# Reading a nanobody interface, one edit at a time

The target is a LytR/AlgR family response regulator transcription factor from an unclassified Algoriphagus; proteins of this family use a LytTR domain to bind DNA. The binder is a nanobody, which meets its target mainly through three loops, CDR1, CDR2 and CDR3. Residue numbers simply count along each chain as shown.

Target sequence: MDNKKANTSAIHNNLFIRENGCLIKIKIDEIEFINTEDVNLKIYLKSKQYTLRNPVKDLMRKLPENQFKKVHKFYIVNLKNIETIKRTEIKINRVIIPLSRHYYNEISTSIKKQTISRNQIQ

Starting binder sequence: QVQLVESGGGSVQAGGSLRLSCAASGKIDSILVYGWFRQAPGKEREGVAALLVDSGKTYYADSVKGRFTVSLDNAKNTVYLQMNSLKPEDTALYYCAAAKLAREDPLLPENYDYWGQGTQVTVSA

Here is the predicted structure of the unmutated complex.
Amino acid sequence: MDNKKANTSAIHNNLFIRENGCLIKIKIDEIEFINTEDVNLKIYLKSKQYTLRNPVKDLMRKLPENQFKKVHKFYIVNLKNIETIKRTEIKINRVIIPLSRHYYNEISTSIKKQTISRNQIQ
Amino acid sequence: QVQLVESGGGSVQAGGSLRLSCAASGKIDSILVYGWFRQAPGKEREGVAALLVDSGKTYYADSVKGRFTVSLDNAKNTVYLQMNSLKPEDTALYYCAAAKLAREDPLLPENYDYWGQGTQVTVSA
């Protein structure tokens, strides 16, 4: 069994992971979302993806705490890269990511300071 | 690790109806979109209908809008395509497809990861 797992290390806005025997630099702000369904995590950037064999908690320990949020059973999103938020979905880079109802309140609170309110006309 | 099995194809006269079924099995919890595609002899595979699993939102090719309806029975893990007012131009091999990522254009075959073997629909004049 070829079990060389990708390893991670962080330096500033950089994450280093091991994939296929190489250390690969990933800019944390360029991560769009992470799929956690499989044994191997899939880390999605705009034009490419990487596979990481570490548990999700190892990855999350290296990421800024208030930048990445779980939004679904299998998805963690980078708040910096969200294009739209609806009650049931988030769009990032033309991908529609499901948003579970109980996570909606958490993410709405996380972005409330950056939400422009409209005056209502009675 | 996702298997899709279509059924319900057959021959029908123009104006008739058919319902296709697609039974999904395996690691289907991660599937975000199901799609129906068709391919007539000598033509490229084209998108017919798609359904987003979590929201239930549906998409249809213009050629089938108002005649075809896609639906999902979560309890049976089965996707349906109800085809009404069938025309000879609907004659094709129909495929069920599924994907782990839902992209903005869900009628494009390249956006799908898993495919069934297809079921033939023949509409006679």
């Amino acid at each position: 069994m070829d079990n060389k797992k990708a390893n991670t290390s962080a330096i500033h806005n950089n994450l280093f992971i091991r994939e296929n025997g190489c250390l690969i630099k990933i800019k944390i702000d360029e991560i769009e979302f992470i799929n956690t369904e499989d044994v191997n995590l899939k880390i999605y950037l705009k034009s490419k993806q990487y596979t990481l064999r570490n548990p999700v908690k190892d990855l999350m320990r290296k990421l800024p705490e208030n930048q990445f949020k779980k939004v679904h059973k299998f998805y963690i999103v980078n708040l910096k890269n969200i294009e739209t938020i609806k009650r049931t979905e988030i769009k990032i880079n033309r991908v529609i990511i499901p948003l579970s109802r109980h996570y909606y309140n958490e993410i709405s609170t996380s972005i409330k300071k950056q939400t422009i309110s409209r005056n209502q006309i009675q | 690790q996702v298997q899709l099995v279509e059924s319900g194809g057959g021959s029908v006269q123009a104006g008739g109806s058919l319902r296709l079924s697609c039974a999904a099995s395996g690691k289907i919890d991660s599937i975000l979109v199901y799609g129906w595609f068709r391919q007539a002899p000598g033509k490229e595979r084209e998108g017919v209908a798609a359904l987003l699993v979590d929201s239930g939102k549906t998409y249809y090719a213009d050629s089938v809008k108002g005649r075809f309806t896609v639906s999902l029975d979560n309890a049976k893990n089965t996707v349906y395509l109800q085809m009404n007012s069938l025309k000879p131009e609907d004659t094709a091999l129909y495929y069920c497809a599924a994907a782990k990522l839902a992209r903005e254009d869900p009628l494009l075959p390249e956006n799908y990861d898993y495919w069934g073997q297809g079921t033939q629909v023949t509409v006679s004049a």

All structures here are computed models, and every effect on binding is read from how a prediction scores the interface; nothing is measured.

In the starting model, CDR3 does much of the work. Binder K100 forms a salt bridge with target E37, L101 sits among target F33, Y44 and Y75, and E104 pairs with target K91 and R94. Binder A102 and E104 also join the target backbone at I96 and R94. CDR1 adds S30, beside target E37 and F74, and L32, against target Y75 and P98. From CDR2, D54 rests on P98.

Each candidate below changes one residue of the parent sequence, meaning the best design so far. Try to guess each outcome before reading on.

## 1. S55M

Position 55 lies in CDR2. What happens when its small, polar serine becomes a long, greasy methionine?

Result: S55M is computed to be neutral, so the parent sequence stays as it is. S55 only grazes target T88, whereas M55 lies against target I96 and P98. Binder A102 also gains contact with I96, but D54 loses its contact with P98. The new greasy contact may simply be offset by the one lost nearby.

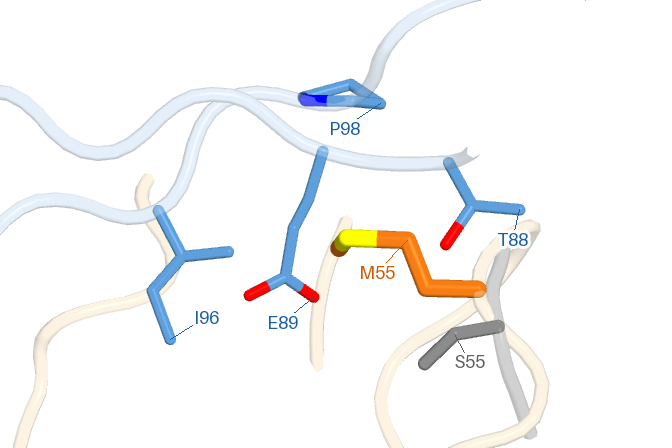
Close-up of S55M, with the old side chain in gray, the new one in orange and target residues T88, E89, I96 and P98 in blue. Here and below, any dashes link polar atoms that lie close in one sampled model; the text goes by what most predictions agree on, which may be fewer bonds.

## 2. R103E

R103 sits in CDR3, between two residues that bond to the target's backbone. Does reversing its charge, from arginine to glutamate, help or hurt?

Result: R103E is disfavored by the calculation and is not carried forward. R103 makes light contact with target R94, V95 and I96, while E103 has no clearly predicted position. On charge alone, glutamate might be expected to suit R94, so the contacts offer no full explanation beyond the loss of those light touches.

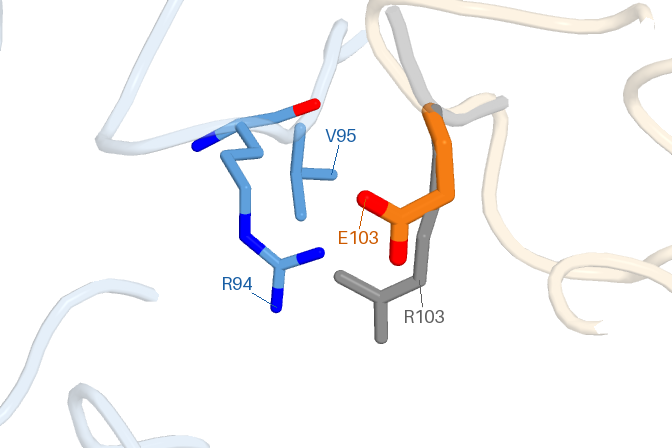
Close-up of R103E near target R94 and V95.

## 3. S55E

Back in CDR2, position 55 is still serine. What if it becomes glutamate, which is longer and negatively charged?

Result: Predicted binding is weaker with S55E, and the parent sequence remains unchanged. The slight contact between S55 and target T88 disappears, and E55 is not placed with confidence. Target E89 is next to T88 in sequence, so repulsion between like charges is a possible reason. The neutral M55 did not carry this penalty.

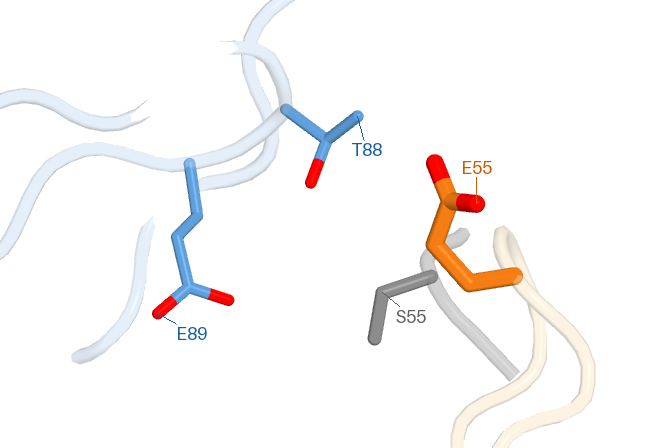
Close-up of S55E near target T88 and E89.

## 4. S30Y

Position 30 is in CDR1. How does the interface respond when serine gives way to tyrosine, a large aromatic residue that keeps a hydroxyl group?

Result: S30Y outperforms the parent sequence in silico and replaces it. S30 hydrogen-bonds to target E37 and touches E37 and F74. Y30 keeps contact with both, but its hydrogen bonds now go to target D38, including the D38 backbone. The larger aromatic surface plus a polar group probably suits this mixed patch. The gain comes even though binder K100 now lies near target K42, a like charge.

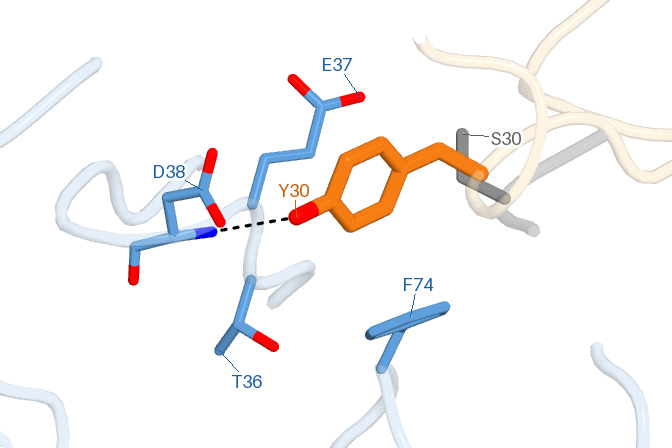
Close-up of S30Y near target T36, E37, D38 and F74.

## 5. D29Q

Position 29 is next door in CDR1. Does exchanging a charged aspartate for a neutral glutamine matter?

Result: The predicted effect is positive, and D29Q joins the parent sequence. Its own contacts hardly explain this, since both D29 and Q29 make only slight contact with target F74. The neighboring Y30 does gain contact with target D38. Removing a negative charge close to the acidic E37 and D38 may ease repulsion, though that is an inference.

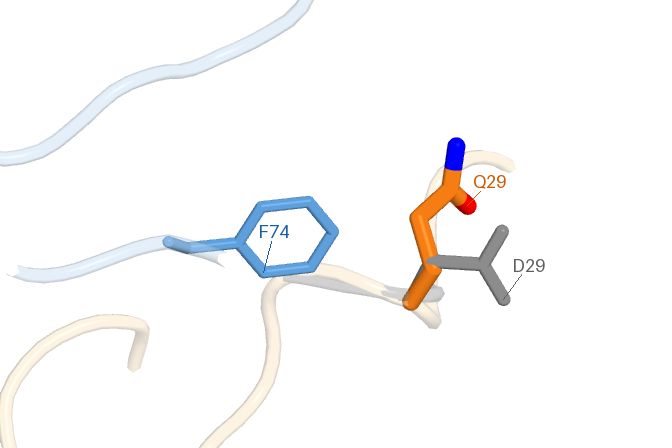
Close-up of D29Q near target F74.

## 6. L52F

L52 belongs to CDR2. Would a bulkier, aromatic phenylalanine do better there than leucine?

Result: L52F makes no real difference in the calculation, so leucine stays. L52 lightly touches target E89 and I96; F52 settles more firmly against I96, and binder A102 and E104 also gain contact with that residue. More greasy contact does not bring stronger predicted binding here, and the contacts do not show why.

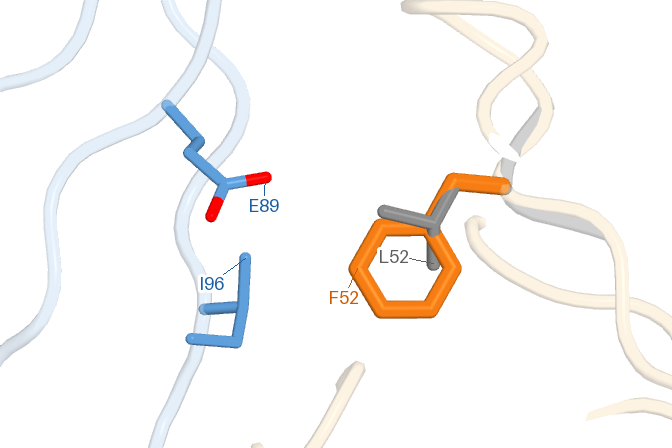
Close-up of L52F near target E89 and I96.

## 7. Y30S

The parent sequence now has tyrosine at position 30. What does returning it to serine do, with Q29 in place?

Result: Y30S is strongly disfavored by the calculation, and Y30 is kept. S30 recovers a hydrogen bond to target E37 but loses the contacts with D38 and F74. Binder L101 gains contact with target V95, which does not make up for it. Serine is probably too small to cover what tyrosine covers.

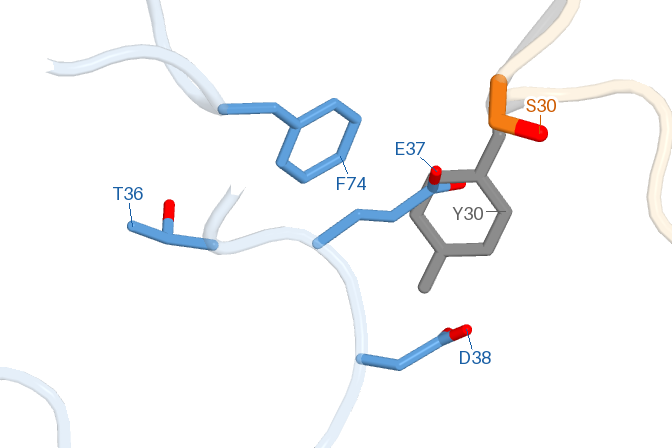
Close-up of Y30S near target T36, E37, D38 and F74.

## 8. E104I

E104 sits in CDR3. Can a greasy isoleucine stand in for this acidic residue?

Result: Predicted binding is about the same with E104I, and the parent sequence does not change. The salt bridge to target K91 is lost, but I104 lies against K91, R94 and I96 and keeps the backbone bond to R94. Binder D105 also forms a salt bridge with R94. These new contacts may compensate for the missing charge.

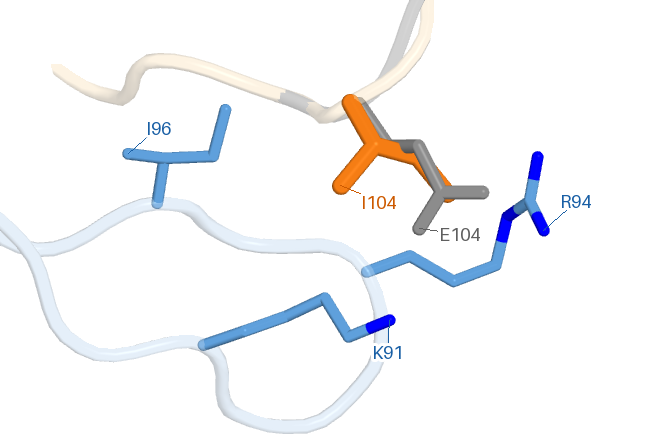
Close-up of E104I near target K91, R94 and I96.

## 9. L32Q

L32 is a greasy CDR1 residue. What happens when it becomes glutamine, similar in length but polar?

Result: L32Q is favored by the calculation and enters the parent sequence. Position 32 itself touches the same target residues, Y75 and P98, before and after. The visible gains lie elsewhere, with binder D54 now against target H72 and L101 against V95. Why a polar residue does better here is not clear from the contacts.

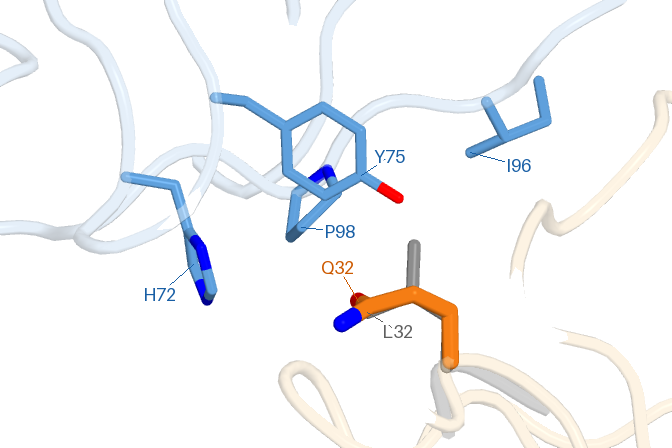
Close-up of L32Q near target H72, Y75, I96 and P98.

## 10. K100Y

K100 is a positively charged CDR3 residue. Is an aromatic tyrosine a fair exchange?

Result: K100Y underperforms in silico, so lysine remains. Y100 still touches target E37 and keeps the backbone hydrogen bond to Y75, but the salt bridge with E37 is gone, as is the contact between binder D54 and target H72. Losing a positive charge opposite an acidic residue is the likely cost, even though it also removes a like charge near target K42.

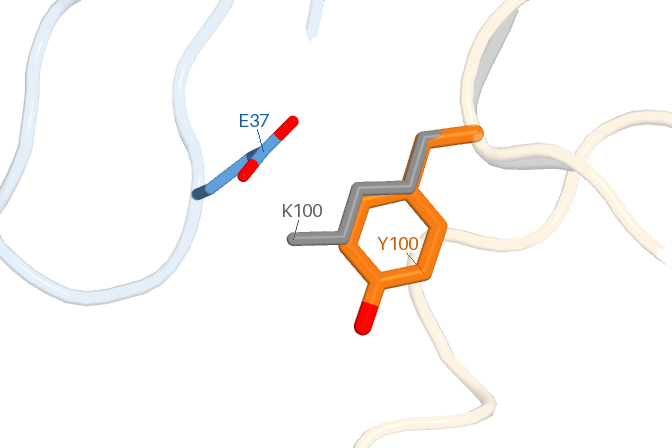
Close-up of K100Y near target E37.

## 11. L52T

Position 52 in CDR2 is still leucine. Does a smaller, more polar threonine serve there?

Result: The predicted effect is negative, and L52 stays. The light contacts with target E89 and I96 vanish, with nothing steady in their place, and binder L101 loses its contact with V95. Threonine may be too short, too polar, or both.

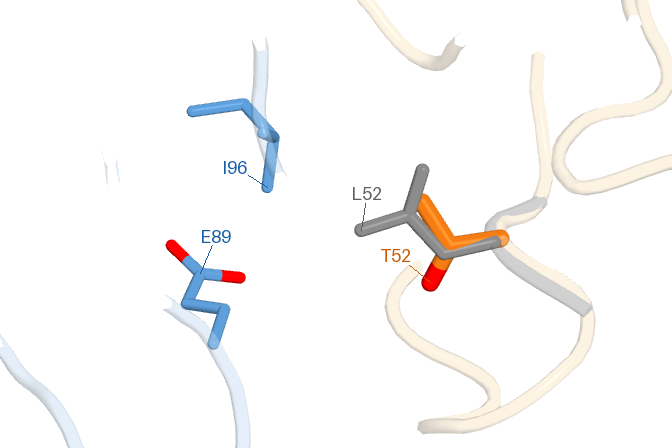
Close-up of L52T near target E89 and I96.

## 12. D54E

D54 is an acidic CDR2 residue. What does one extra carbon do, with the charge unchanged?

Result: D54E is computed to be neutral and is not carried forward. E54 keeps the hydrogen bond to target H72 and the contact with P98, though it no longer rests against H72. Binder K57 gains a salt bridge with target E89. The preserved charge and hydrogen bond fit with the small effect.

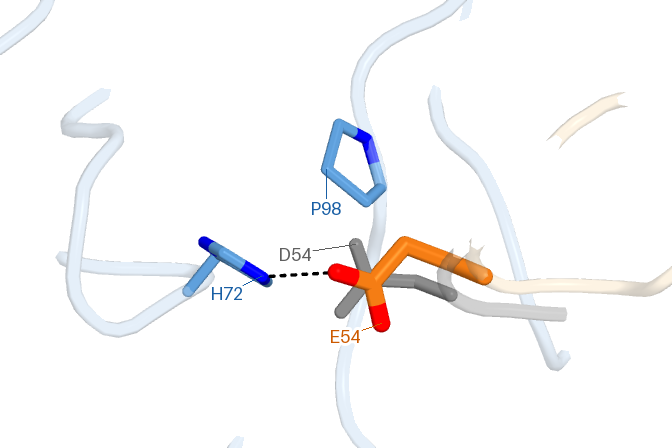
Close-up of D54E near target H72 and P98.

## 13. E104D

Now E104 in CDR3 is shortened to aspartate, again keeping its negative charge. Does the length matter?

Result: The calculation barely separates E104D from the parent sequence, which stays in place. D104 keeps the salt bridge with target K91, adds one with R94 and touches I96, while binder D54 loses its contact with H72. The charge still faces basic residues, which may be why little changes.

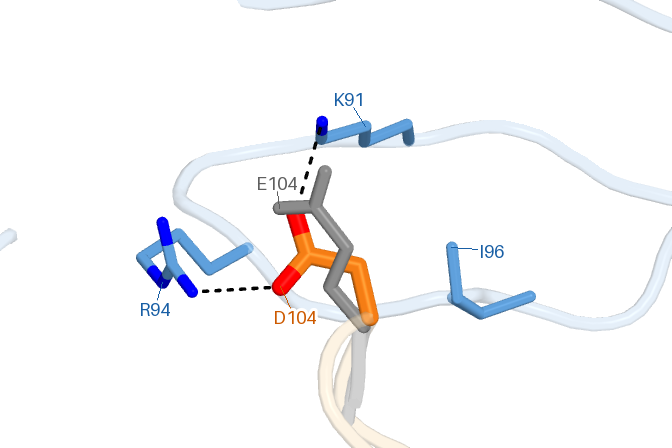
Close-up of E104D near target K91, R94 and I96.

## 14. Y30S

The change to serine at position 30 returns, this time in a parent sequence that also carries Q32. Is the outcome different in this setting?

Result: Predicted binding is far weaker, and Y30 is retained. S30 bonds to target E37 through both its side chain and its backbone, yet contact with D38 and F74 is lost again. Binder K100 also loses its salt bridge with E37, and D54 its contact with H72. As before, serine's small size is the probable weakness.

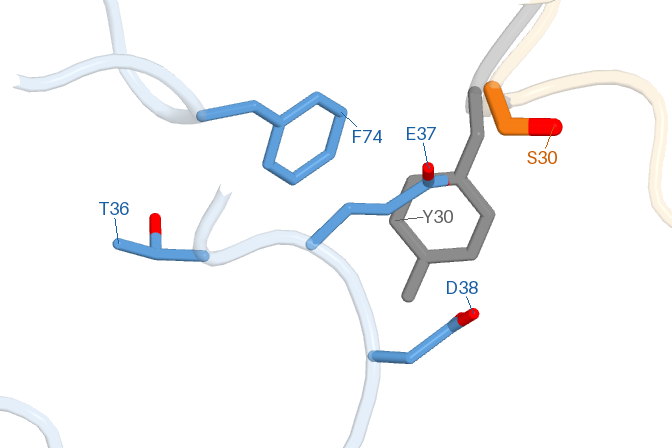
Close-up of Y30S, in the parent sequence carrying Q32, near target T36, E37, D38 and F74.

## 15. L52V

Valine is greasy like leucine but shorter. Is that enough at position 52?

Result: L52V is computed to be unfavorable, so leucine is kept. V52 has no steady contact with the target, and the light touches on E89 and I96 are lost. As valine is also greasy, side-chain length seems to matter here.

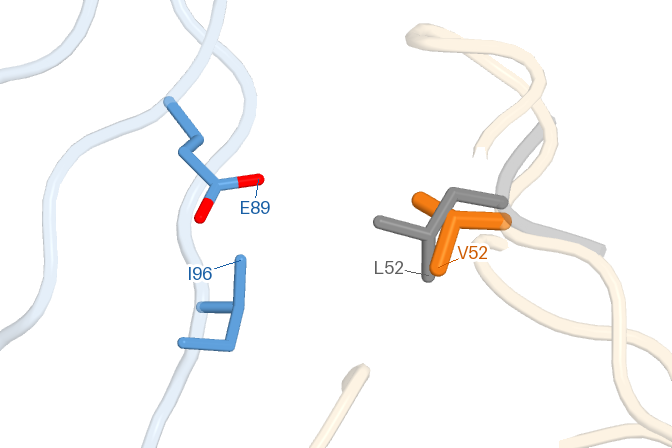
Close-up of L52V near target E89 and I96.

## 16. Y30R

Target E37 and D38 are both acidic. Would a positively charged arginine at position 30 be a good partner for them?

Result: Y30R is heavily disfavored by the calculation, and the parent sequence keeps Y30. R30 does form a salt bridge with target D38 and stays against E37, but contact with F74 is gone. Charge pairing alone apparently cannot replace the aromatic ring.

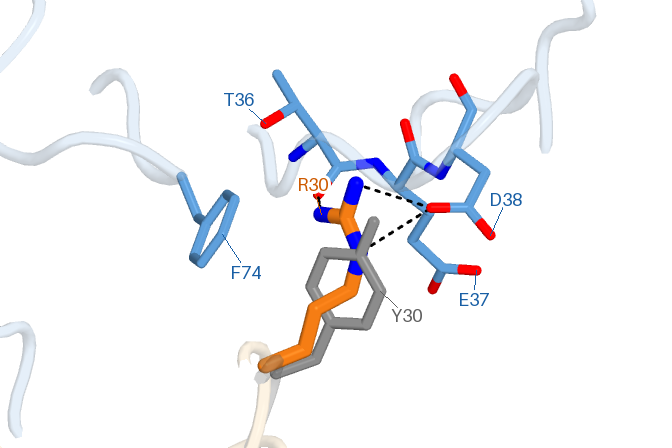
Close-up of Y30R near target T36, E37, D38 and F74.

## The best design

The overall best is the starting sequence with D29Q, S30Y and L32Q, all in CDR1. Its predicted binding is far stronger than that of the starting design, though confidence in the modelled interface is only moderate.

Final binder sequence: QVQLVESGGGSVQAGGSLRLSCAASGKIQYIQVYGWFRQAPGKEREGVAALLVDSGKTYYADSVKGRFTVSLDNAKNTVYLQMNSLKPEDTALYYCAAAKLAREDPLLPENYDYWGQGTQVTVSA

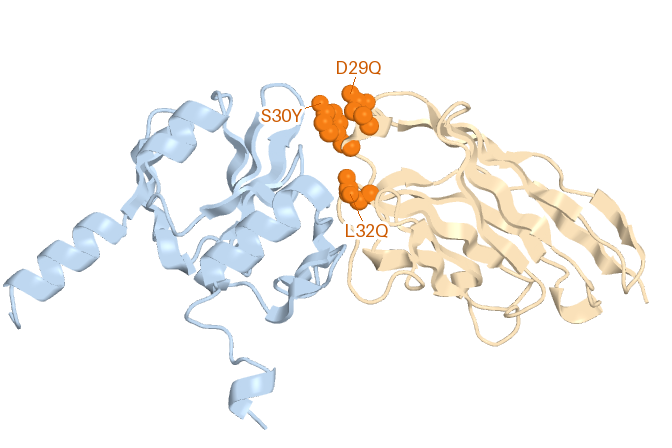
The whole final complex, with the target in pale blue, the binder in pale orange and the side chains that differ from the start as orange spheres.

## What this target wants from a binder

The predictions favor an aromatic side chain with a polar group at position 30, facing target E37, D38 and F74. Serine is too small and arginine lacks the ring, and both score far worse than tyrosine. Beside it, neutral glutamine is preferred to aspartate at 29, and glutamine to leucine at 32, although the contacts explain neither well.

In CDR3, position 100 calls for a positive charge opposite target E37. Position 104 is tolerant: glutamate, aspartate and isoleucine score alike, so its salt bridges look helpful but replaceable. R103 is best not turned into glutamate. L101 and A102 hold central places in the model but were never varied, so their importance is only suggested.

In CDR2, position 52 needs a greasy side chain at least as long as leucine, since phenylalanine is neutral while valine and threonine lose ground. Position 54 accepts either acidic residue near target H72. Position 55 accepts serine or methionine, but a negative charge there is best avoided.